Student: The target is the DUF2188 domain-containing protein from Cryobacterium glaciale.

Target sequence: MATGDISTYNEDGTWKSAVEGSSRAAHVGGTKAEQQAIGKDLAKGRRVEHTVRNLNGQIAQKNSYGNDAYPPAG

Starting minibinder: PPPKLSMSEANRHLKRNMREIERLVGPGSPVYQRFDRLIAEAQDLPAKAMHRAADRIVDEMERALARLRAQ

Folding the sequences together gives this model.
Amino acid sequence: MATGDISTYNEDGTWKSAVEGSSRAAHVGGTKAEQQAIGKDLAKGRRVEHTVRNLNGQIAQKNSYGNDAYPPAG
Amino acid sequence: PPPKLSMSEANRHLKRNMREIERLVGPGSPVYQRFDRLIAEAQDLPAKAMHRAADRIVDEMERALARLRAQ
């Protein structure tokens, strides 16, 4: 888990997506599937890892979206 | 039946109890795997049903822990 990665989780019955290291959720609400899709899009846009957590806090899914995707510029 | 725990309390108890079950029986145990599946199913429910399911799962985990500790 690295600062800047995206986590999707449930807090007090509300699904949220947050940037790791931030004290605030970037997006909140919806079903698990809806918020997971939002978190995925955030991670893709930021080219970081997306972690989805179960109700008990355990990692259910983890996907990396190009943490080393710079082609050689020449 | 109304849940005994708030959803916040249920989340905390699920986390704590799942860690303890894993410690006692391991993640490959049928007991652990059953609770893992129950949690996965609960989190796909609408919020009110999810809350009731989480509360019930916590109760079941506490009963399972009592049995495991008595062994």
């Amino acid at each position: 888990m690295a600062t800047g990665d995206i986590s999707t989780y449930n807090e007090d019955g509300t699904w949220k997506s947050a940037v790791e290291g931030s004290s605030r959720a970037a997006h909140v609400g919806g079903t698990k599937a809806e918020q997971q899709a939002i978190g995925k899009d955030l991670a893709k846009g930021r080219r970081v890892e997306h972690t989805v957590r179960n109700l008990n806090g355990q990692i259910a899914q983890k996907n990396s979206y190009g943490n080393d995707a710079y082609p050689p510029a020449g | 039946p109304p849940p005994k725990l708030s959803m916040s309390e249920a989340n905390r108890h699920l986390k704590r109890n799942m860690r303890e079950i894993e410690r006692l029986v391991g993640p490959g145990s049928p007991v652990y795997q059953r609770f893992d599946r129950l949690i996965a199913e609960a989190q796909d429910l609408p919020a009110k049903a999810m809350h009731r399911a989480a509360d019930r799962i916590v109760d079941e985990m506490e009963r399972a822990l009592a049995r495991l500790r008595a062994q």

Tutor: All structures and binding outcomes here are computed predictions, not laboratory measurements.

Student: The first mutant is Met18Phe/Glu22Ser/Gln43His. On binder helix 1, Met18 grazes target Asn56 and Gln58, and Glu22 grazes Gln58. On helix 2, Gln43 lies against target Trp15, Lys32, Asn54 and Leu55, hydrogen bonding to Asn54 and the Leu55 backbone. What happens?

Tutor: It is predicted to be very damaging, with no reliable placement on the target. Losing the Gln43 hydrogen bonds is a plausible cause, but the substitutions cannot be judged separately.

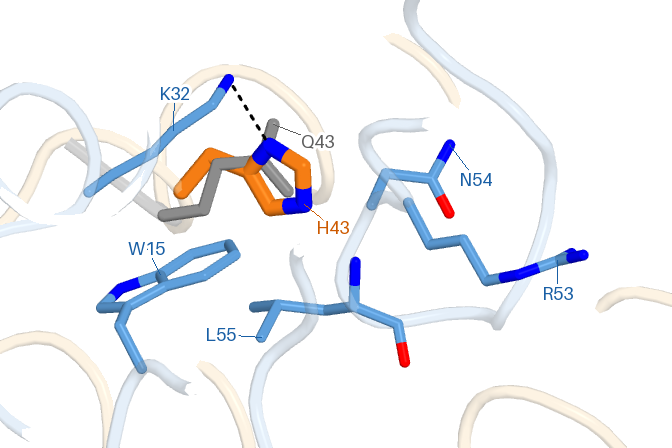
Gln43His beside target Trp15, Lys32, Asn54 and Leu55, with the old side chain gray, the new one orange and the target's residues blue. Only one of the repeated predictions is pictured each time, with dashes for its possible hydrogen bonds; some don't hold up in repeat predictions, and the text doesn't count them.

Student: What about Leu14Gln/Asp36His/Met50Phe? Binder Leu14, on helix 1, rests against target Leu55 and Asn56. Asp36, on helix 2, brushes target Asn54 and Gln58, and Met50, on helix 3, meets target Leu55.

Tutor: This comes out far behind the starting design in the prediction, and its binding position is uncertain. Two nonpolar neighbours of target Leu55 change in polarity or shape, which may spoil the fit around it.

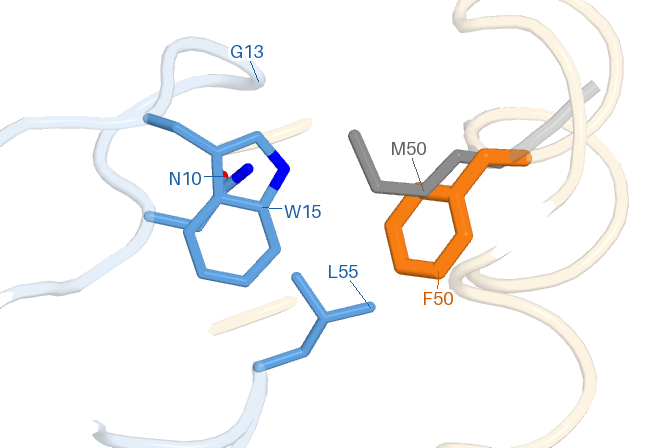
Met50Phe, overlaid on the earlier pose, near target Gly13, Trp15 and Leu55.

Student: Asn11Arg/Gln43Asp changes Gln43 again, along with Asn11 on binder helix 1, which hydrogen bonds to the target backbone at Asp12 and Leu55. How does it fare?

Tutor: The pair is predicted to be damaging, and no dependable complex emerges. Both original amides can donate hydrogen bonds. Aspartate normally cannot, and arginine may be too long for the same geometry.

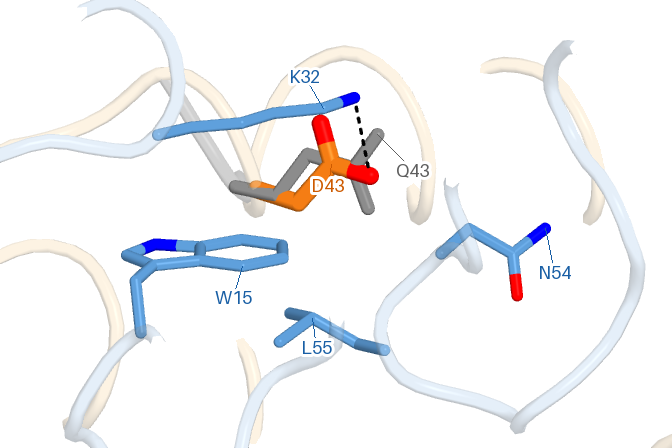
Gln43Asp with target Trp15, Lys32, Asn54 and Leu55.

Student: And Leu14Tyr/Asp44Ser? Binder Leu14 touches target Leu55 and Asn56, while Asp44, on helix 2, only just reaches target Lys32.

Tutor: It falls far behind in the prediction, without a trustworthy arrangement. The tyrosine ring may be too bulky for that space, though its effect is not isolated.

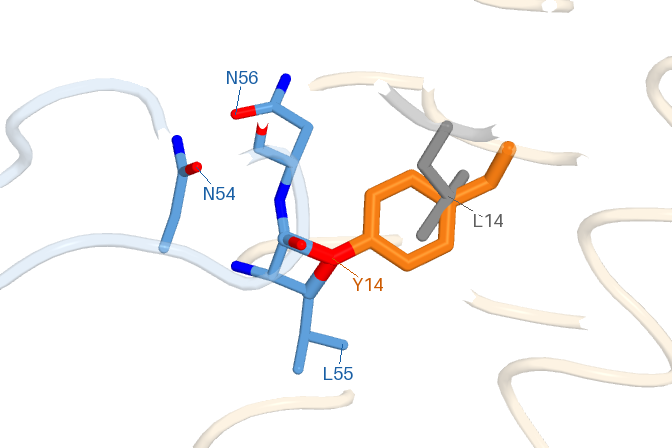
Leu14Tyr next to target Asn54, Leu55 and Asn56.

Student: Ala10Leu enlarges a residue on binder helix 1 that has no consistent target contact. Does it matter?

Tutor: It is predicted to be tolerated, performing about the same. Leucine finds no steady contact either, which probably explains why. The starting design remains the running best.

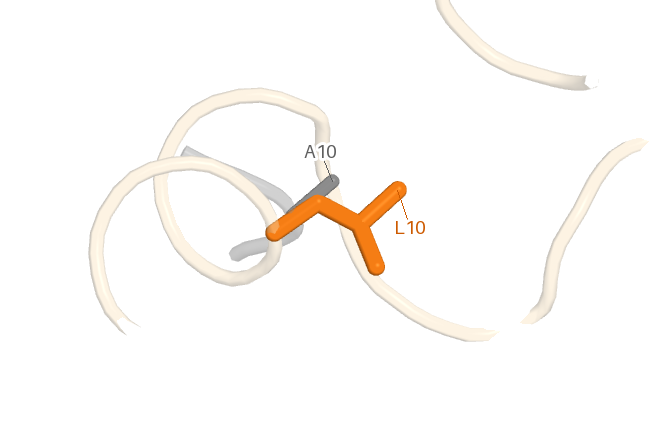
Ala10Leu on the binder, with no target residue near enough to draw.

Student: What does Met50Glu do, at the binder methionine that leans on target Leu55?

Tutor: It is predicted to be severely damaging. Its contacts cannot be read reliably, but burying a charge against leucine is generally costly, so this position probably needs a nonpolar side chain.

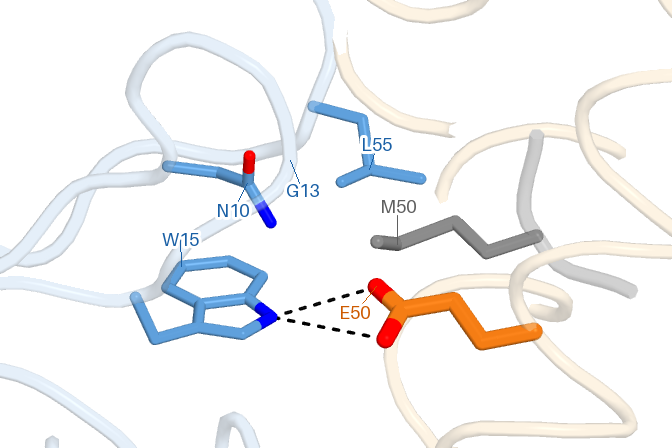
Met50Glu near target Gly13, Trp15 and Leu55.

Student: Ser8Glu/Tyr32Ser/Met50Ser changes that methionine too. Ser8, on binder helix 1, touches and hydrogen bonds to target Asp12, and Tyr32, on helix 2, hydrogen bonds to target Gln58. What is the result?

Tutor: The prediction puts it far behind, with no settled docking. Glutamate could repel target Asp12, and the serines may be too short to replace tyrosine and methionine. Any of these could contribute.

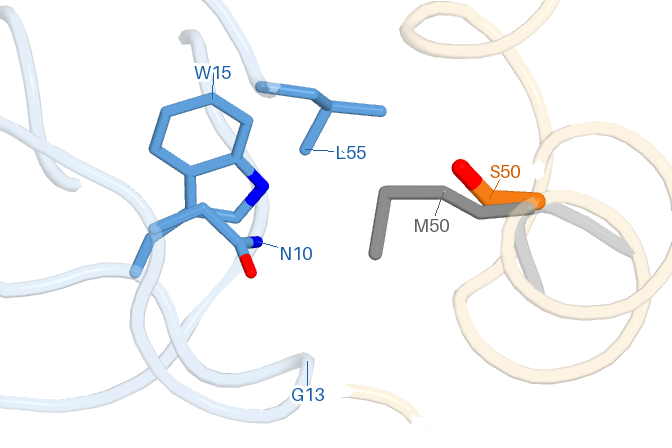
Met50Ser, overlaid on the earlier pose, with target Gly13, Trp15 and Leu55.

Student: How about Met7Leu? Met7, on binder helix 1, lies against Asp12, Gly13 and Leu55 in the target's loops.

Tutor: That is predicted to be damaging, and the binder's placement becomes doubtful. Both side chains are nonpolar, so shape is the likely issue: branched leucine may not reach where slender, flexible methionine does.

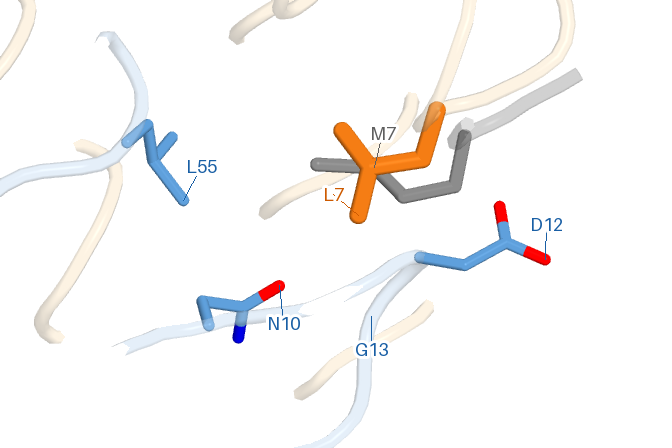
Met7Leu beside target Asp12, Gly13 and Leu55.

Student: And Leu14Glu alone, at the binder's contact with target Leu55 and Asn56?

Tutor: It comes out far behind in the prediction, with no convincing complex. As at binder position 50, a carboxylate beside target Leu55 would probably lose water without gaining a suitable partner.

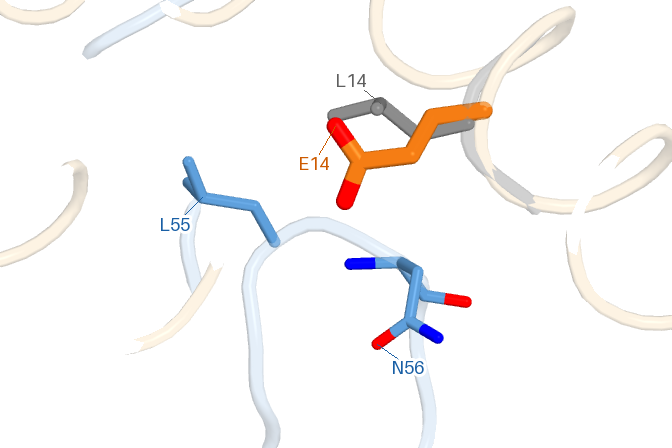
Leu14Glu, overlaid on the earlier pose, with target Leu55 and Asn56.

Student: Ile39Ser/Asp44Asn changes binder helix 2, where Ile39 sits against target Asn56 and Asp44 skims target Lys32. How does it compare?

Tutor: It is predicted to be advantageous and becomes the running best. Ser39 and Asn44 keep those same contacts. Elsewhere, binder Lys15 gains a hydrogen bond to the target Asn10 backbone, binder Asp36 gains one to target Asn56, and binder Met18 settles against target Gln58. The interface may have shifted a little, but neither substitution can take the credit alone.

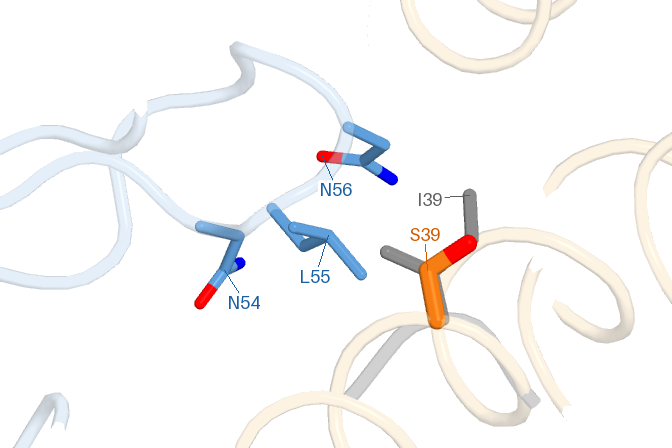
Ile39Ser next to target Asn54, Leu55 and Asn56.

Student: On that background comes Asn11Met/Lys15Phe, in binder helix 1. Asn11 bonds to the target backbone at Asp12 and Leu55. Lys15 bonds to it at Asn10 and also touches target Asn56 and Gly57. What follows?

Tutor: The mutant is predicted to be highly damaging and has no clear position on the target. Neither new side chain can donate those hydrogen bonds, which is the likely cost.

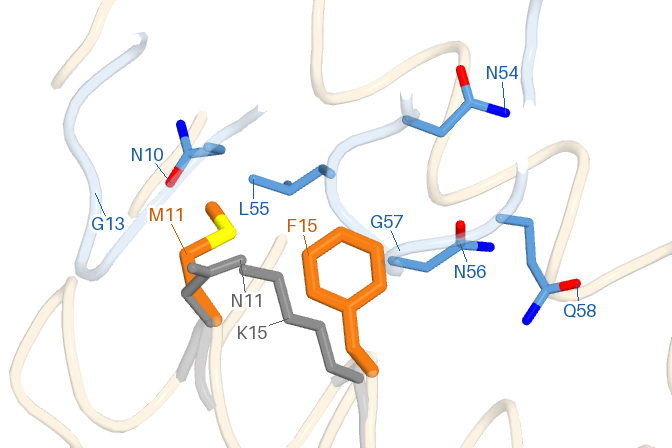
Asn11Met/Lys15Phe, overlaid on the earlier pose, near target Asn10, Leu55, Asn56 and Gly57.

Student: Next is Leu14Ala/Gln43Ser/Ala47Arg. Binder Leu14 contacts target Leu55 and Asn56. Binder Gln43 contacts target Trp15 and Lys32 and bonds to Asn54 and the Leu55 backbone. Ala47, on binder helix 3, has no steady partner. Where does this land?

Tutor: Far ahead in the prediction, so all three substitutions join the running best. Ala14 still touches target Asn56. Ser43 lies against target Trp15 and Asn54 and keeps the Leu55 backbone bond. Arg47 adds a hydrogen bond to the target Gly13 backbone, and binder Met50 now reaches target Trp15. Smaller side chains may let the target nestle closer while arginine adds an anchor, though their shares are unknown. Evidently neither Leu14 nor Gln43 is indispensable.

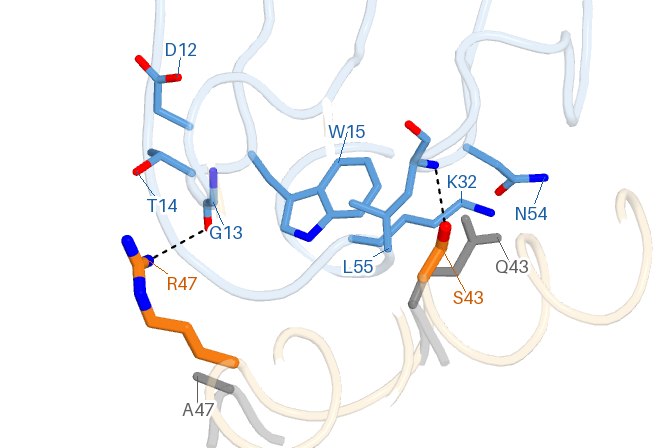
Gln43Ser/Ala47Arg with target Gly13, Trp15, Asn54 and Leu55.

Student: What of Asn44Ser, at the binder's glancing contact with target Lys32?

Tutor: It comes out about level in the prediction, and the running best keeps Asn44. Serine has no lasting target contact, suggesting that the touch on Lys32 contributes little.

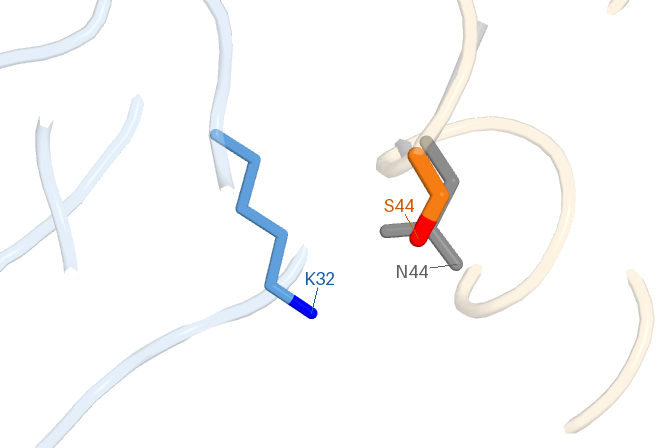
Asn44Ser near target Lys32.

Student: And Lys15Leu/Tyr32Trp? Binder Lys15 still bonds to the target Asn10 backbone and touches Asn56 and Gly57, while binder Tyr32 bonds to target Gln58.

Tutor: This pair is predicted to be damaging. Leu15 rests against target Asn56 and Trp32 against target Gln58, but both hydrogen bonds are gone. Nonpolar contact seems a poor exchange here, even though binder Ser39 gains a bond to the target Asn56 backbone.

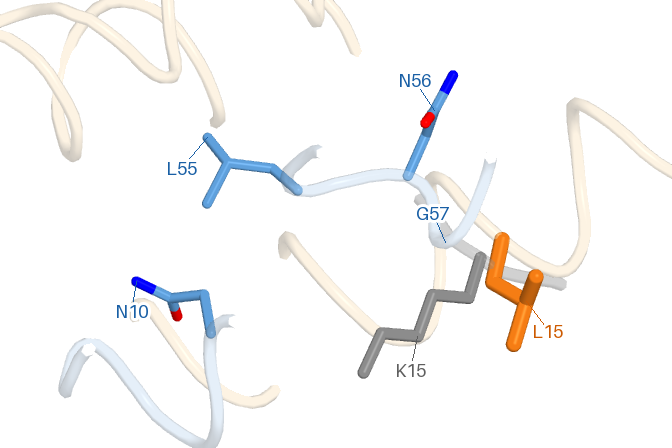
Lys15Leu beside target Asn10, Asn56 and Gly57.

Student: Ser39Ile puts the starting residue back on binder helix 2, where serine touches target Asn56. What does that do?

Tutor: It comes out ahead in the prediction and becomes the running best. Ile39 contacts both Leu55 and Asn56 of the target. Binder Met7 gains contact with target Asp12, the Ser8 backbone bonds to that aspartate, and binder Asn11 bonds to target Asn10. In exchange, binder Lys15 loses its Asn10 backbone bond, while binder Met18 loses its contact with target Asn56 and Asp36 its bond there. Better cover for Leu55 may explain the gain. The earlier Ile39Ser/Asp44Asn advantage may have come from Asn44, or the preference at 39 may have changed with its surroundings.

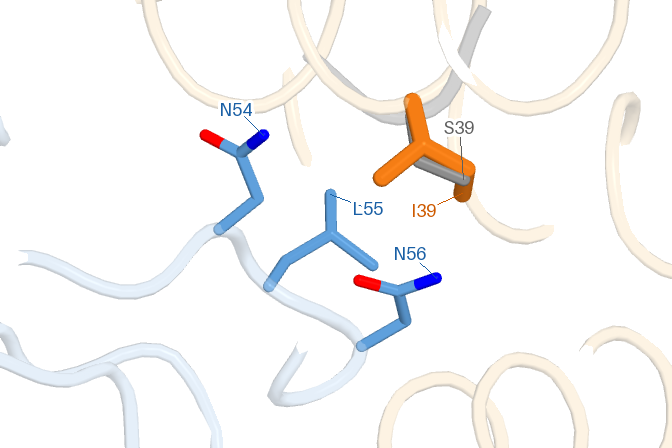
Ser39Ile with target Asn54, Leu55 and Asn56.

Student: What about Asn11Met by itself? Binder Asn11 now hydrogen bonds to target Asn10 and to the backbone of Asp12 and Leu55.

Tutor: It is predicted to be very damaging. Methionine touches target Asn10 and Leu55 but makes none of those bonds. The binder also loses the contacts of Met7 with target Gly13 and Ile39 with target Leu55, plus the Ser8 backbone bond, although Ser43 gains a bond to target Asn54. This single change suggests that the Asn11 amide keeps the interface aligned.

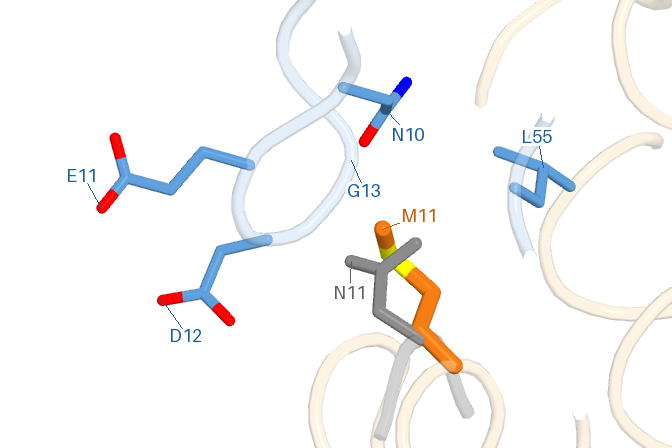
Asn11Met among target Asn10, Asp12, Gly13 and Leu55.

Student: How does Ser8Asn/Ala14Gly/Ala40Pro do? Binder Ser8 touches target Asp12 and bonds to it through its own backbone. Ala14 meets target Asn56, and Ala40, on helix 2, grazes target Asn54.

Tutor: It ends up far behind in the prediction. Asn8 keeps those contacts and adds a bond to the target Asp12 backbone, while Gly14 and Pro40 only brush target Asn56 and Asn54, respectively. Binder Asn11 loses its bonds to the target backbone, and Ser43 its contact with target Asn54. Glycine and proline both tend to destabilize helices, which may displace these residues.

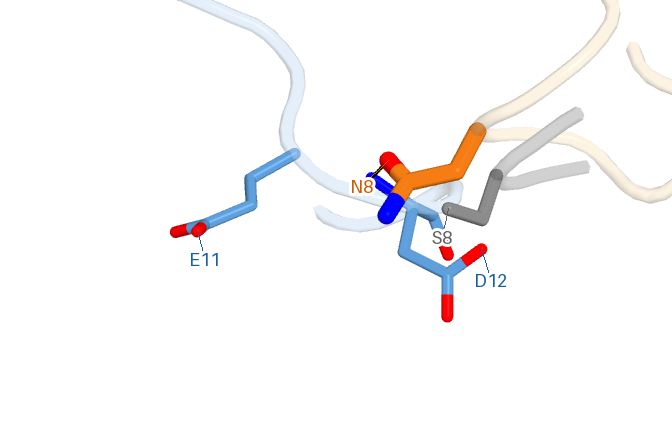
Ser8Asn beside target Glu11 and Asp12.

Student: Which design is best overall?

Tutor: The one carrying Leu14Ala/Gln43Ser/Asp44Asn/Ala47Arg, with Ile39 restored. It comes out far ahead of the start in the prediction, with a confidently modelled interface.

Its sequence: PPPKLSMSEANRHAKRNMREIERLVGPGSPVYQRFDRLIAEASNLPRKAMHRAADRIVDEMERALARLRAQ

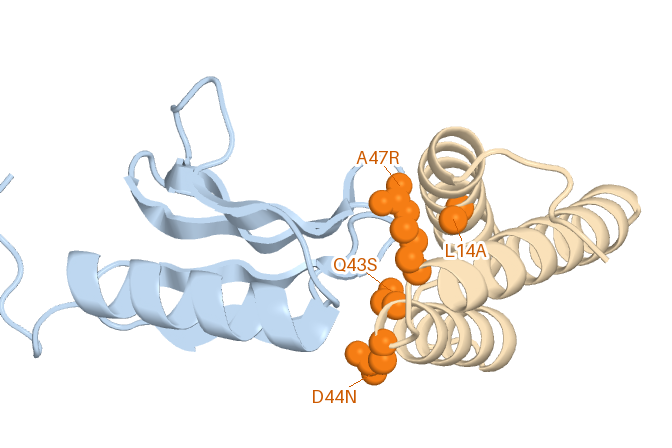
The whole final complex, with the target pale blue, the binder pale orange and side chains that differ from the start as orange spheres.

Student: So what does this target want from a binder?

Tutor: The predictions favor a nonpolar cradle for target Leu55, made of binder Met7, Ile39, Met50 and Ala54, with Met50 also covering target Gly13 and Trp15. Around it they favor hydrogen bonds, especially to the backbone of the target's loops. Binder Asn11, which bridges target Asp12 and Leu55, has the clearest support. Binder Ser43 bonds to the target Leu55 backbone, and Arg47 now bonds to target Thr14 and the Asp12 backbone. Binder Ser8 and Tyr32 engage target Asp12 and Gln58, respectively. Small residues at 14 and 43 with arginine at 47 are favored as a set, while binder positions 10 and 44 show some latitude.

The predictions argue against negative charge at binder position 14 or 50, leucine at 7, and a nonpolar replacement for Asn11. Less certainly, since these come only in combinations, they also disfavor aromatic rings at 14 or 50, giving up the polar groups at 15 and 32, and glycine or proline within the contacting helices.